Q: The target is glutathione S-transferase from an unclassified Rheinheimera.

Target sequence: MTSCPQLKLFHNPQSRSSGIRILLEELELPCAIELVDFKNKPEALLAANPLGKVPTLLADDAVVSEQIAIVQFLAELAPGKNLSPALGDPLRGPYLRALALYGSSFEPAMIDKAQKRDGGSPGMSAYGSVEAVEALVRTQLSKGPWWLGERFTAADVLWGSSLSWITQFGLMAKTPEVAAYIERFQQRPAVIMARAKDAADAAKLA

Starting minibinder: MKISIKEYLEEVFDEMGIEFEEVREGIIEYVEKSAKEKGYDEVDTDDEDSVEAVKEGLRELGYLPYKGDSEEYQEALDNFFS

Predicted complex (target, then binder):
């Protein structure tokens, strides 16, 4: 017999883990927050995740690191919220692909862009070219209103939060379809509330 | 013209449609601390540096886009991907 695990998130409000903060609000999952100052990473973070990166989630005795794994793990803890297409759902394959695409192709392309590196030959690159990945994302979002169509899922929490930051950095252009998607995402009550909590927590770290 | 950081931000909130009081309060608290670390306790609309200090705080929270490559921009990128 399994009860809901006790959750603790290692988190920085000005990082990719802000997407997990939003996901927790969308799922209405109670979670303790340990704020991470990147200039003084807590020993508990390094013990749980030797890479020292956020987000890192503790679920009772389990450590769940990697943003994509955390997204899926959390979405499955609140099945009544229907943010994770279940086994047998025709959207499950496209959903899982949306999660993997971010971590395997989009973020690597944005990091290469941010560091002014090309991705090398297209055949060896995880993403082919930055232009191809950006076009793929724009095309997907033009079919909206959400990534998978009419259904909002945890993939939209990942993509919506990440694109909000990525476009603010100027790493990807805020074309009309991207802007519309971000605006739609940012108007969600859970997003507004999570951002309020993150602004307050950022003040604690300042 | 000299005004408080809170007073300046209230106009920004109105322009951006930020209406939820808890969001406003969190932003004000953060930006006041951030600007103070840069040497500014208030906004002087005739002092471009004081306005920029407040805008940088907003960028650090993700409410304004970055305009170019700076030490602050590079730190924000490092934090985001950390």
């Amino acid at each position: 017999m399994t009860s809901c695990p006790q959750l603790k998130l290692f988190h920085n409000p000005q990082s990719r883990s802000s997407g997990i903060r939003i996901l927790l609000e969308e799922l209405e999952l109670p979670c303790a927050i340990e704020l991470v100052d990147f200039k003084n990473k807590p020993e508990a973070l390094l013990a749980a995740n030797p890479l020292g990166k956020v987000p890192t989630l503790l679920a009772d005795d389990a450590v769940v690191s990697e943003q994509i794994a955390i997204v899926q793990f959390l979405a499955e803890l609140a099945p009544g919220k229907n943010l994770s297409p279940a086994l047998g759902d025709p959207l499950r394959g496209p959903y899982l692909r949306a999660l993997a695409l971010y971590g395997s192709s989009f973020e690597p392309a944005m990091i290469d862009k941010a560091q002014k590196r090309d991705g090398g030959s297209p055949g060896m690159s995880a993403y082919g070219s930055v232009e191809a990945v950006e076009a793929l994302v724009r095309t997907q979002l033009s079919k909206g209103p959400w990534w998978l169509g009419e259904r909002f899922t945890a993939a939209d929490v990942l993509w919506g939060s990440s694109l909000s930051w990525i476009t603010q950095f100027g790493l990807m252009a805020k074309t009309p379809e991207v802007a519309a998607y971000i605006e739609r995402f940012q108007q969600r009550p859970a997003v507004i509330m999570a951002r309020a909590k993150d602004a307050a927590d950022a003040a604690k770290l300042a | 013209m000299k005004i408080s950081i809170k007073e300046y931000l209230e106009e920004v909130f109105d322009e951006m449609g930020i209406e939820f009081e808890e969001v406003r309060e969190g932003i004000i608290e953060y930006v006041e601390k951030s600007a103070k670390e840069k040497g500014y306790d208030e906004v002087d609309t005739d002092d471009e540096d004081s306005v920029e200090a407040v805008k940088e705080g907003l960028r650090e929270l993700g409410y304004l886009p970055y305009k170019g490559d700076s030490e602050e921009y590079q730190e924000a990128l490092d934090n985001f991907f950390s």

A: Every structure and outcome here is a computed prediction, not a measurement.

Q: What happens with Glu37 to Lys, in the binder's second helix?

A: Glu37 only grazes the target's Ala206. Computed binding goes up, and this mutant becomes the template, the best design so far and the base for further replacements. Lys37 is just as peripheral, though the backbone of binder Leu61 gains a hydrogen bond to target Arg195. The local contacts do not explain the gain.

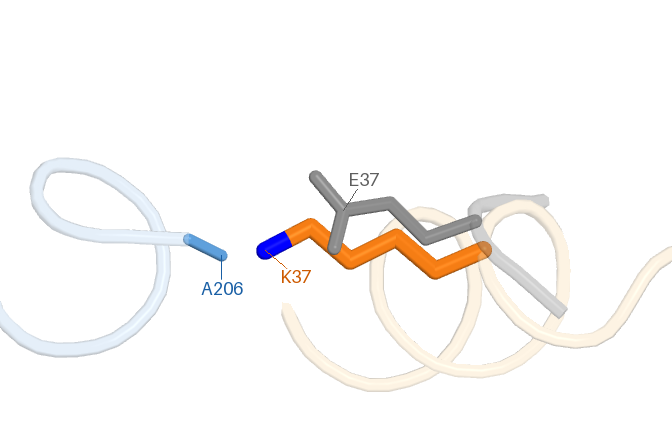
Glu37 to Lys beside target Ala206, with the old side chain gray, the new one orange and target residues blue. The close-ups each come from a single predicted structure, whose polar contacts are dashed; the description keeps to bonds found in a majority of the models.

Q: What about Phe20 to Ile, Gly26 to Ser, Tyr63 to Gln and Tyr66 to Phe together?

A: On the target, Phe20 rests against Ile192, Gly26 skims Ala199 and Ala200, and Tyr63 lies against Arg195. Tyr66 touches target Phe169 and shares a backbone hydrogen bond with Gln168. The predicted effect is strongly negative. Ile20 has no stable contact, while Ser26 and Gln63 hardly reach the target. Phe66 meets target Trp165, Gln168 and Phe169 but lacks the backbone bond. Several losses could contribute, and this mutant cannot separate them.

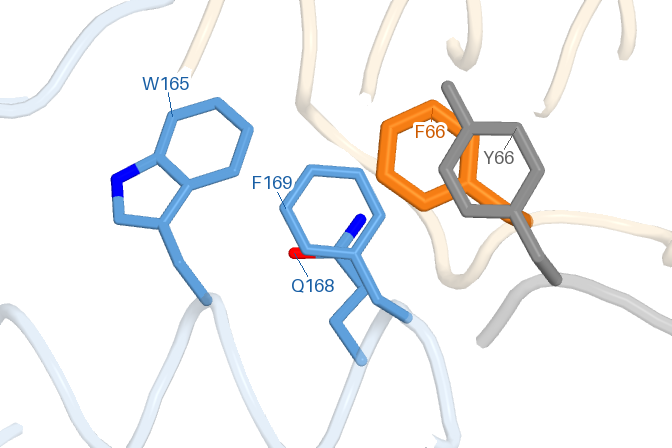
Tyr66 to Phe, with target Trp165, Gln168 and Phe169.

Q: And Tyr66 to Ile alone?

A: This replaces the loop residue holding target Gln168 and Phe169. Computed binding falls steeply, and the binder can no longer be placed with confidence. Isoleucine has no ring and branches close to the backbone, so it may not support the same loop shape.

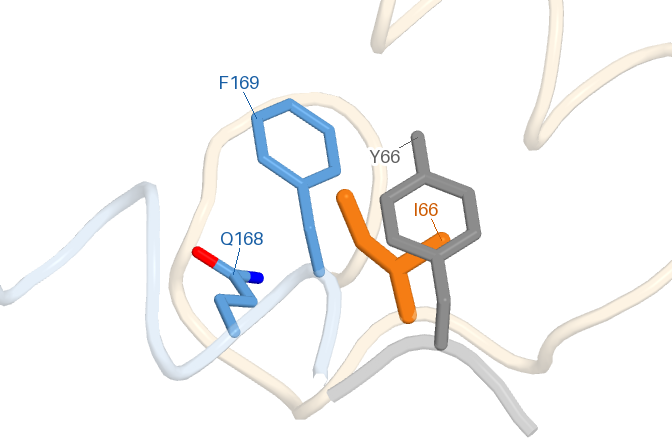
Tyr66 to Ile, with target Gln168 and Phe169.

Q: How does Gly62 to Leu fare?

A: Gly62, in the same loop, hydrogen-bonds through its backbone to target Gln168 and Arg195. The replacement has a large negative predicted effect. No reliable bound arrangement emerges. Glycine fits tight spaces and allows unusual backbone angles, and the loop may need either property.

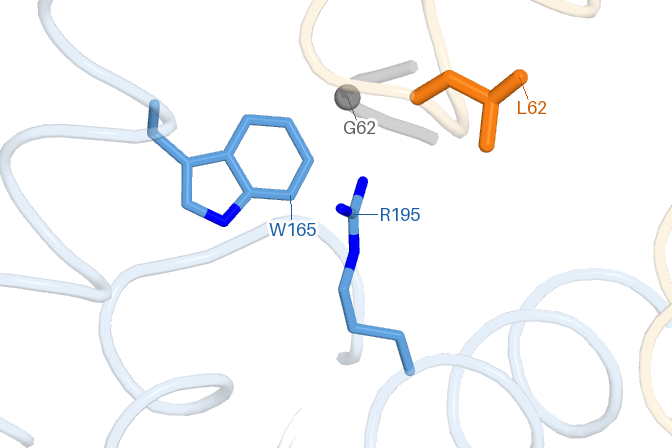
Gly62 to Leu, laid onto the template's pose, with target Trp165 and Arg195.

Q: What does Tyr66 to Phe do by itself?

A: It removes only the hydroxyl from the residue beside target Gln168 and Phe169. Computed binding goes down sharply, leaving the binder's position uncertain. The hydroxyl therefore seems important, although the tyrosine's hydrogen bond to the target uses its backbone. Perhaps it steadies the loop, but the contacts do not show this.

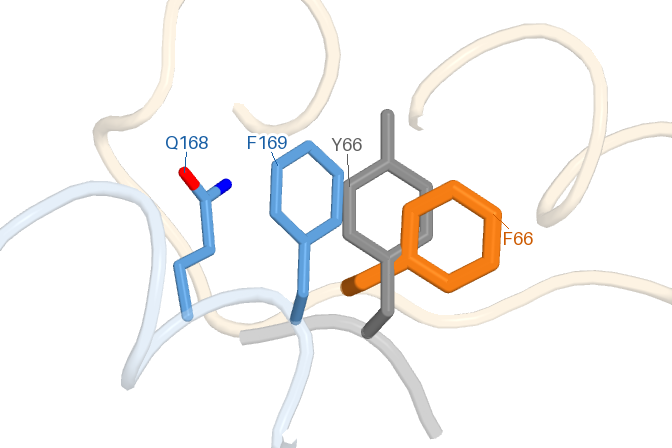
Tyr66 to Phe, with target Gln168 and Phe169.

Q: Suppose Gly26 to His, Gly62 to Arg, Leu64 to Lys and Tyr73 to Phe are combined?

A: Gly26 lightly touches target Ala199 and Ala200, Gly62 bonds to Gln168 and Arg195, and Leu64 brushes Gln168. Tyr73, in the binder's fourth helix, leans on target Phe169 and hydrogen-bonds to its backbone. The predicted effect is heavily negative, with no dependable complex to inspect. Losing Gly62 might be enough, given the leucine result, but the other replacements may also hurt.

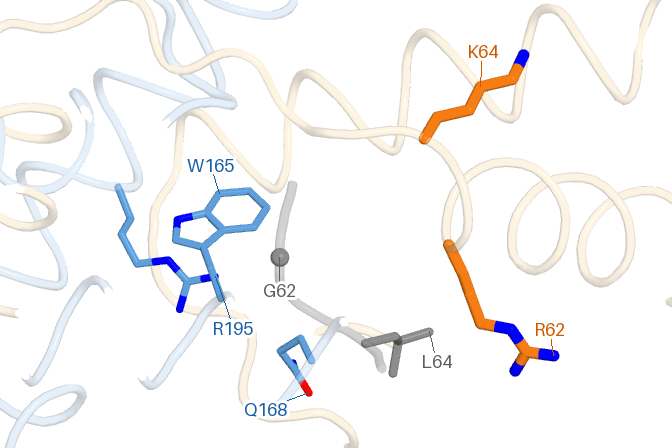
Gly62 to Arg and Leu64 to Lys, laid onto the template's pose, with target Trp165, Gln168 and Arg195.

Q: What comes of Tyr30 to Met?

A: From the second helix, Tyr30 hydrogen-bonds to target Gln14 and covers Ala202, Ala203 and Ala206. Computed binding drops a long way. Met30 keeps Ala202 and Ala203 but loses Gln14 and Ala206, while binder Leu64 gains a backbone bond to target Gln168. Tyrosine probably suits this spot because it can both cover small nonpolar residues and reach a polar partner.

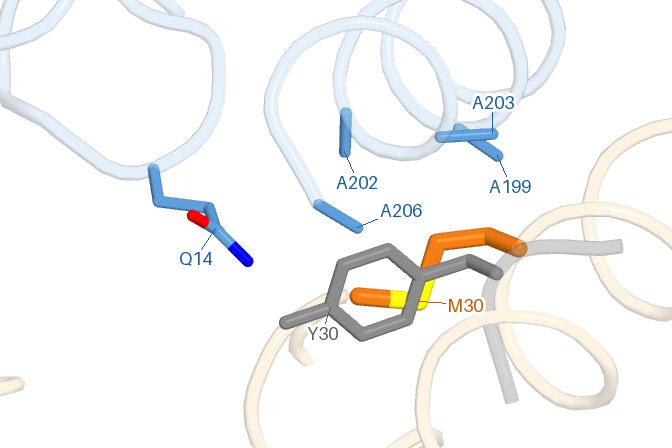
Tyr30 to Met, with target Gln14, Ala199, Ala202, Ala203 and Ala206.

Q: And Tyr66 to Ser?

A: A small polar side chain replaces the ring next to target Gln168 and Phe169. The predicted effect is strongly negative, and the model settles on no trustworthy placement. Since isoleucine, phenylalanine and serine all fare badly, the position seems to need ring and hydroxyl together.

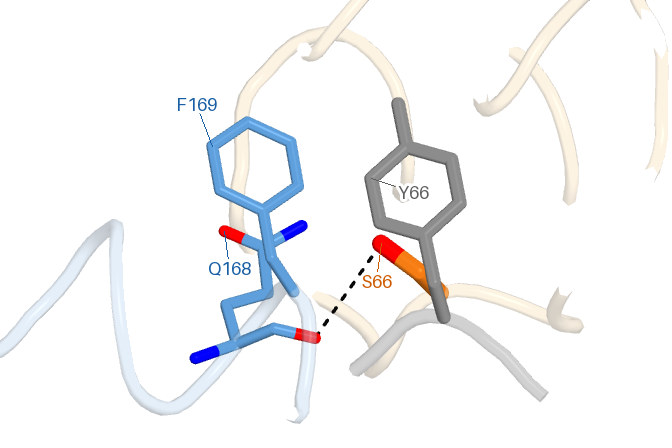
Tyr66 to Ser, with target Gln168 and Phe169.

Q: How about Glu29 to Gln, Glu60 to Ser, Asn79 to Met and Phe80 to Tyr?

A: Glu29 touches target Ala203, the Glu60 backbone bonds to target Gln14, and Asn79 meets target Phe38. Phe80 nestles among the target's Ser15, Arg16, Trp165 and Phe169, sharing a backbone bond with Arg16. Computed binding rises, and all four replacements join Lys37 in the template.

Ser60 adds a side-chain hydrogen bond to Gln14, and Met79 reaches Gln14 as well as Phe38. Tyr80 keeps the old contacts, Gln29 eases off Ala203, and binder Leu77 picks up contact with target Ala114. A closer fit around Gln14 is a plausible cause, though no single replacement can take the credit.

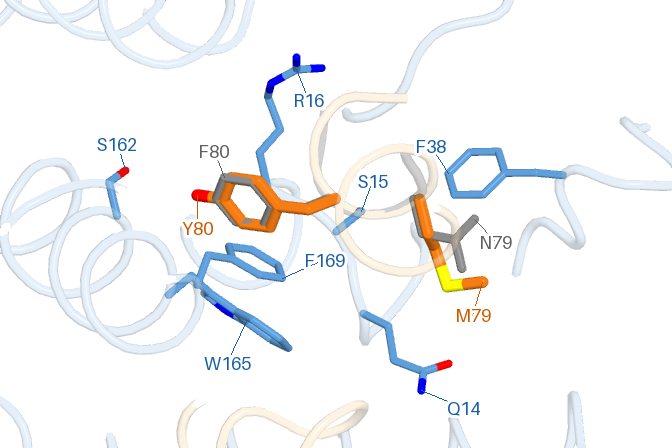
Phe80 to Tyr and Asn79 to Met, with target Gln14, Ser15, Arg16, Phe38, Trp165 and Phe169.

Q: What is the result of Val23 to Phe?

A: Val23, in the second helix, sits against target Ala196. The predicted effect is negative. Phe23 reaches target Ile192 and Arg195 too, so wider contact does not ensure improvement. The rigid ring may be awkward to accommodate against this target helix.

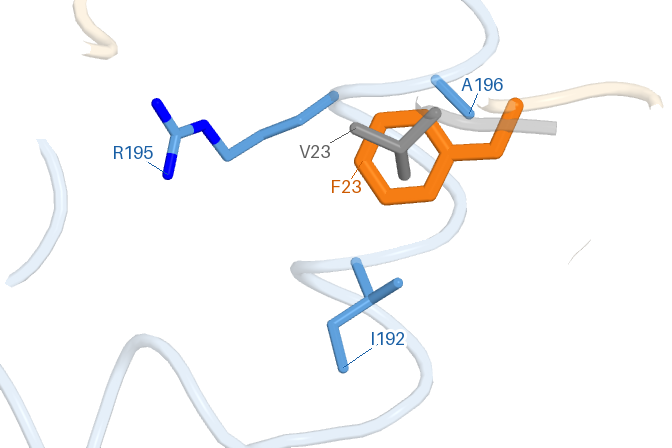
Val23 to Phe, with target Ile192, Arg195 and Ala196.

Q: What about Glu22 to Gln, Ile27 to Arg, Phe81 to Trp and Ser82 to Tyr?

A: Glu22 grazes target Met193 and Ala196, and Ile27 grazes Ala199. Phe81 sits among target Glu107, Ile111, Ile166 and Leu171, its backbone bonded to Arg16 and Lys53. Ser82 touches target Phe38 and pairs backbones with Val54. Computed binding goes far down.

Gln22 has no lasting contact, Arg27 settles against Ala199, and Trp81 spreads further and hydrogen-bonds to Glu107. Tyr82 meets target Phe38 and Lys41 but loses the Val54 bond. Binder Gly62, Tyr63 and Pro65 lose contacts as their neighbours gain others, suggesting that the added bulk shifts the binder.

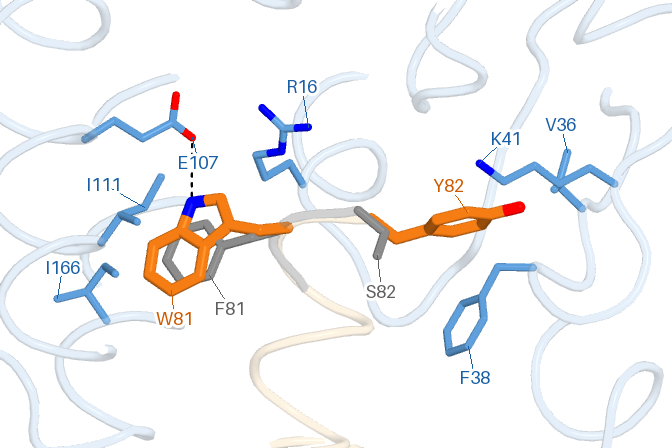
Phe81 to Trp and Ser82 to Tyr, with target Arg16, Phe38, Lys41, Glu107, Ile111 and Ile166.

Q: How does Tyr66 to Phe behave in the present template?

A: Tyr66 still bonds to the backbone of target Gln168 and touches Phe169. Again the predicted effect is very negative. Phe66 retains Phe169 but loses the backbone bond. Binder Pro65 also leaves Gln168, and Ser60 loses its side-chain bond to target Gln14. This fits the idea that the hydroxyl helps position the loop.

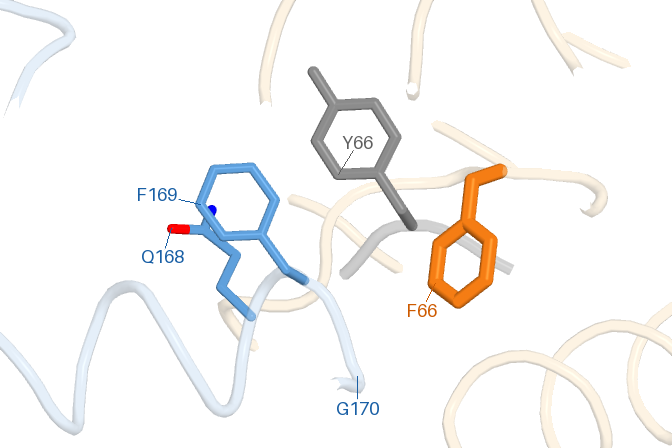
Tyr66 to Phe, with target Gln168, Phe169 and Gly170.

Q: And Gly62 to Glu, Tyr66 to Ser, Tyr73 to Leu and Tyr80 to Val?

A: Gly62 and Tyr66 bond to target Gln168, and each of these tyrosines touches target Phe169, with Tyr80 also meeting Ser15, Arg16 and Trp165. Computed binding plunges, and no credible docking remains. Stripping the rings from around Phe169 may contribute, though Ser66 alone is already very damaging in the earlier template.

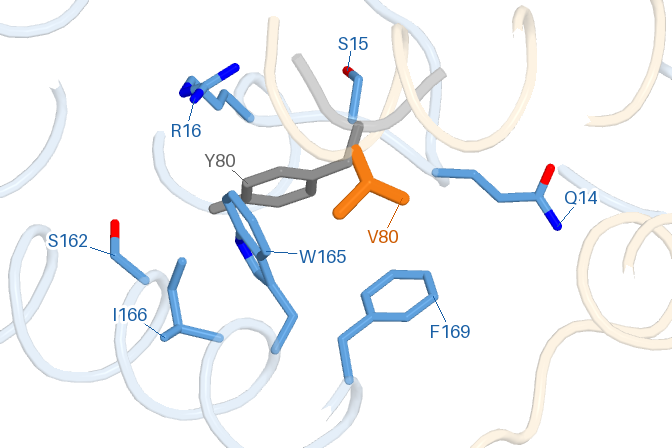
Tyr80 to Val, with target residues including Ser15, Arg16, Trp165 and Phe169.

Q: What does Val23 to Leu do?

A: It lengthens the side chain facing target Ala196 by one carbon. The predicted effect is positive, so Leu23 enters the template. It touches target Arg195 and Ala196, while binder Phe20 gains Ala196 and Tyr63 gains a hydrogen bond to Arg195. Leucine probably fills space that valine leaves open, without phenylalanine's rigid bulk.

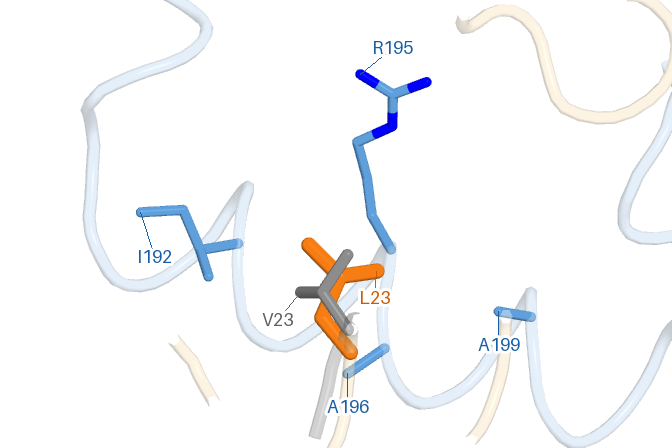
Val23 to Leu, with target Ile192, Arg195, Ala196 and Ala199.

Q: What follows from Tyr63 to Trp, Pro65 to Thr, Ala76 to Ile and Ser82 to Leu?

A: Their target partners are Arg195 for Tyr63, Gln168 for Pro65, Phe169 for Ala76, and Phe38 and Val54 for Ser82. Computed binding goes down. Trp63 stays against Arg195 without the hydrogen bond, Thr65 adds bonds to Gln168, Ile76 keeps Phe169, and Leu82 extends to target Asn12. However, binder Met79 loses Phe38 and Phe81 loses target Leu171. A displaced final helix or a loop loosened without proline could be responsible, but neither is established.

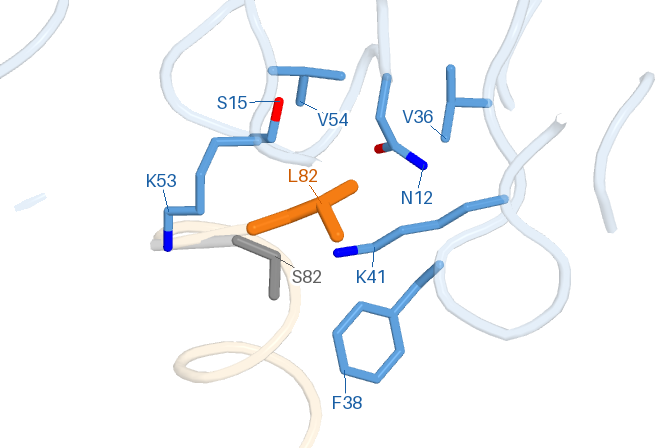
Ser82 to Leu, with target residues including Asn12, Phe38 and Val54.

Q: How does Tyr63 to Phe compare with the template?

A: Tyr63 lies along target Arg195 and hydrogen-bonds to it. Computed binding is essentially unchanged, and the template keeps tyrosine. Phe63 preserves the packing without the bond. Binder Leu61 gains contact with target Ala199 and Gly62 gains a backbone bond to Arg195, which may compensate.

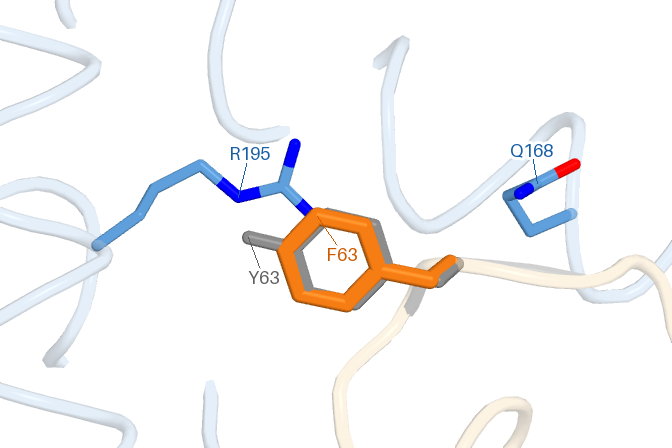
Tyr63 to Phe, with target Gln168 and Arg195.

Q: And Tyr63 to Gln?

A: This swaps the ring against target Arg195 for a flexible amide. The predicted effect is about neutral, so the template stands. Gln63 hydrogen-bonds to Arg195 without the packing, and binder Leu61 loses its backbone bond to that arginine. Apparently either packing or a hydrogen bond is adequate here.

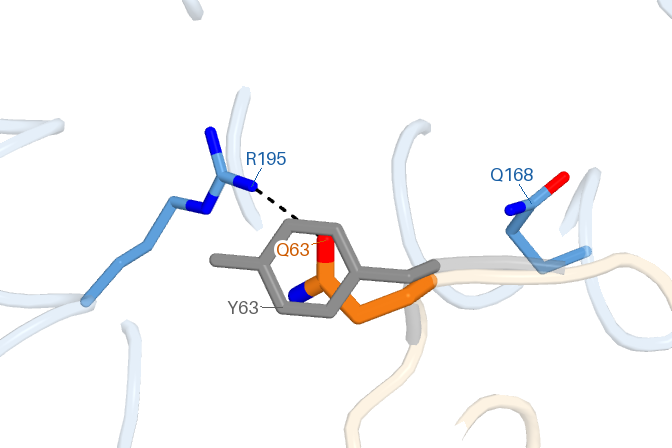
Tyr63 to Gln, with target Gln168 and Arg195.

Q: What happens with Phe81 to Leu?

A: Phe81 occupies the pocket formed by target Glu107, Ile111, Ile166 and Leu171, with backbone bonds to Arg16 and Lys53. Computed binding holds roughly steady, and Phe81 stays in the template. Leu81 keeps those bonds but nestles only against Arg16 and Ile111, and binder Tyr73 loses its bond to target Phe169. The backbone bonds may matter more than filling the whole pocket.

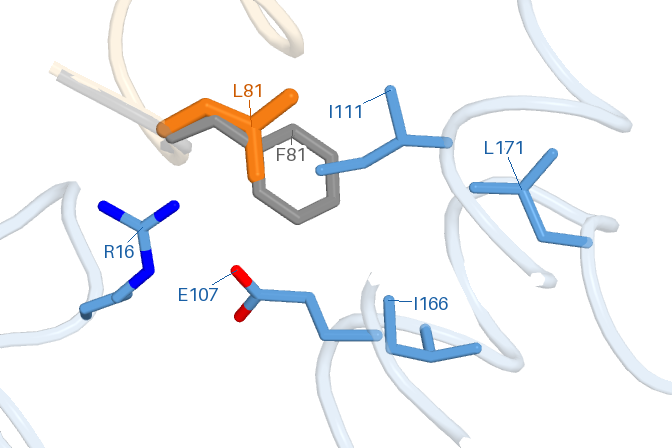
Phe81 to Leu, with target Arg16, Glu107, Ile111, Ile166 and Leu171.

Q: Which design is best overall?

A: It carries Val23 to Leu, Glu29 to Gln, Glu37 to Lys, Glu60 to Ser, Asn79 to Met and Phe80 to Tyr. Its computed binding is far above that of the starting design, and its interface is predicted with confidence.

Final sequence: MKISIKEYLEEVFDEMGIEFEELREGIIQYVEKSAKKKGYDEVDTDDEDSVEAVKEGLRSLGYLPYKGDSEEYQEALDMYFS

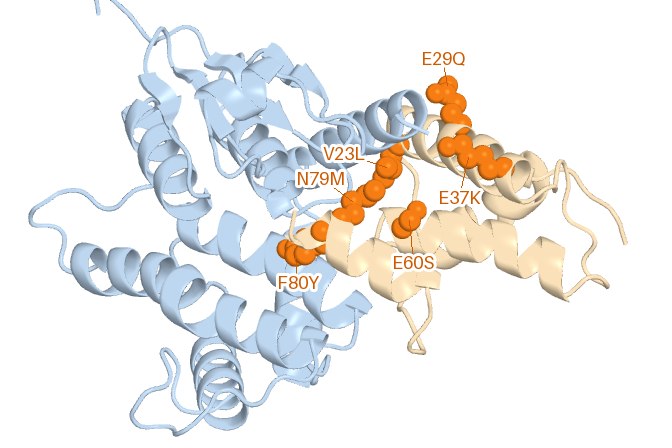
The final complex, with the target pale blue, the binder pale orange and side chains that differ from the start as orange spheres.

Q: So what does this target want from a binder?

A: The predictions most clearly favor glycine at binder position 62 and tyrosine at 66, in a loop whose backbone bonds to target Gln168, and tyrosine at 30, linking target Gln14 to the alanines around Ala203. At binder position 23 they favor leucine, a medium nonpolar side chain, over valine or phenylalanine.

With less direct support, they favor binder Ser60 and Met79 around target Gln14, aromatic rings at 73 and 80 against target Phe169, and a small residue at 82 pairing backbones with target Val54. Binder position 63 tolerates phenylalanine or glutamine, and 81 tolerates leucine.

They disfavor replacing Tyr30, Gly62 or Tyr66, even with phenylalanine at 66, and enlarging several side chains at once in combinations that crowd the binder's C-terminus, even when that adds contacts.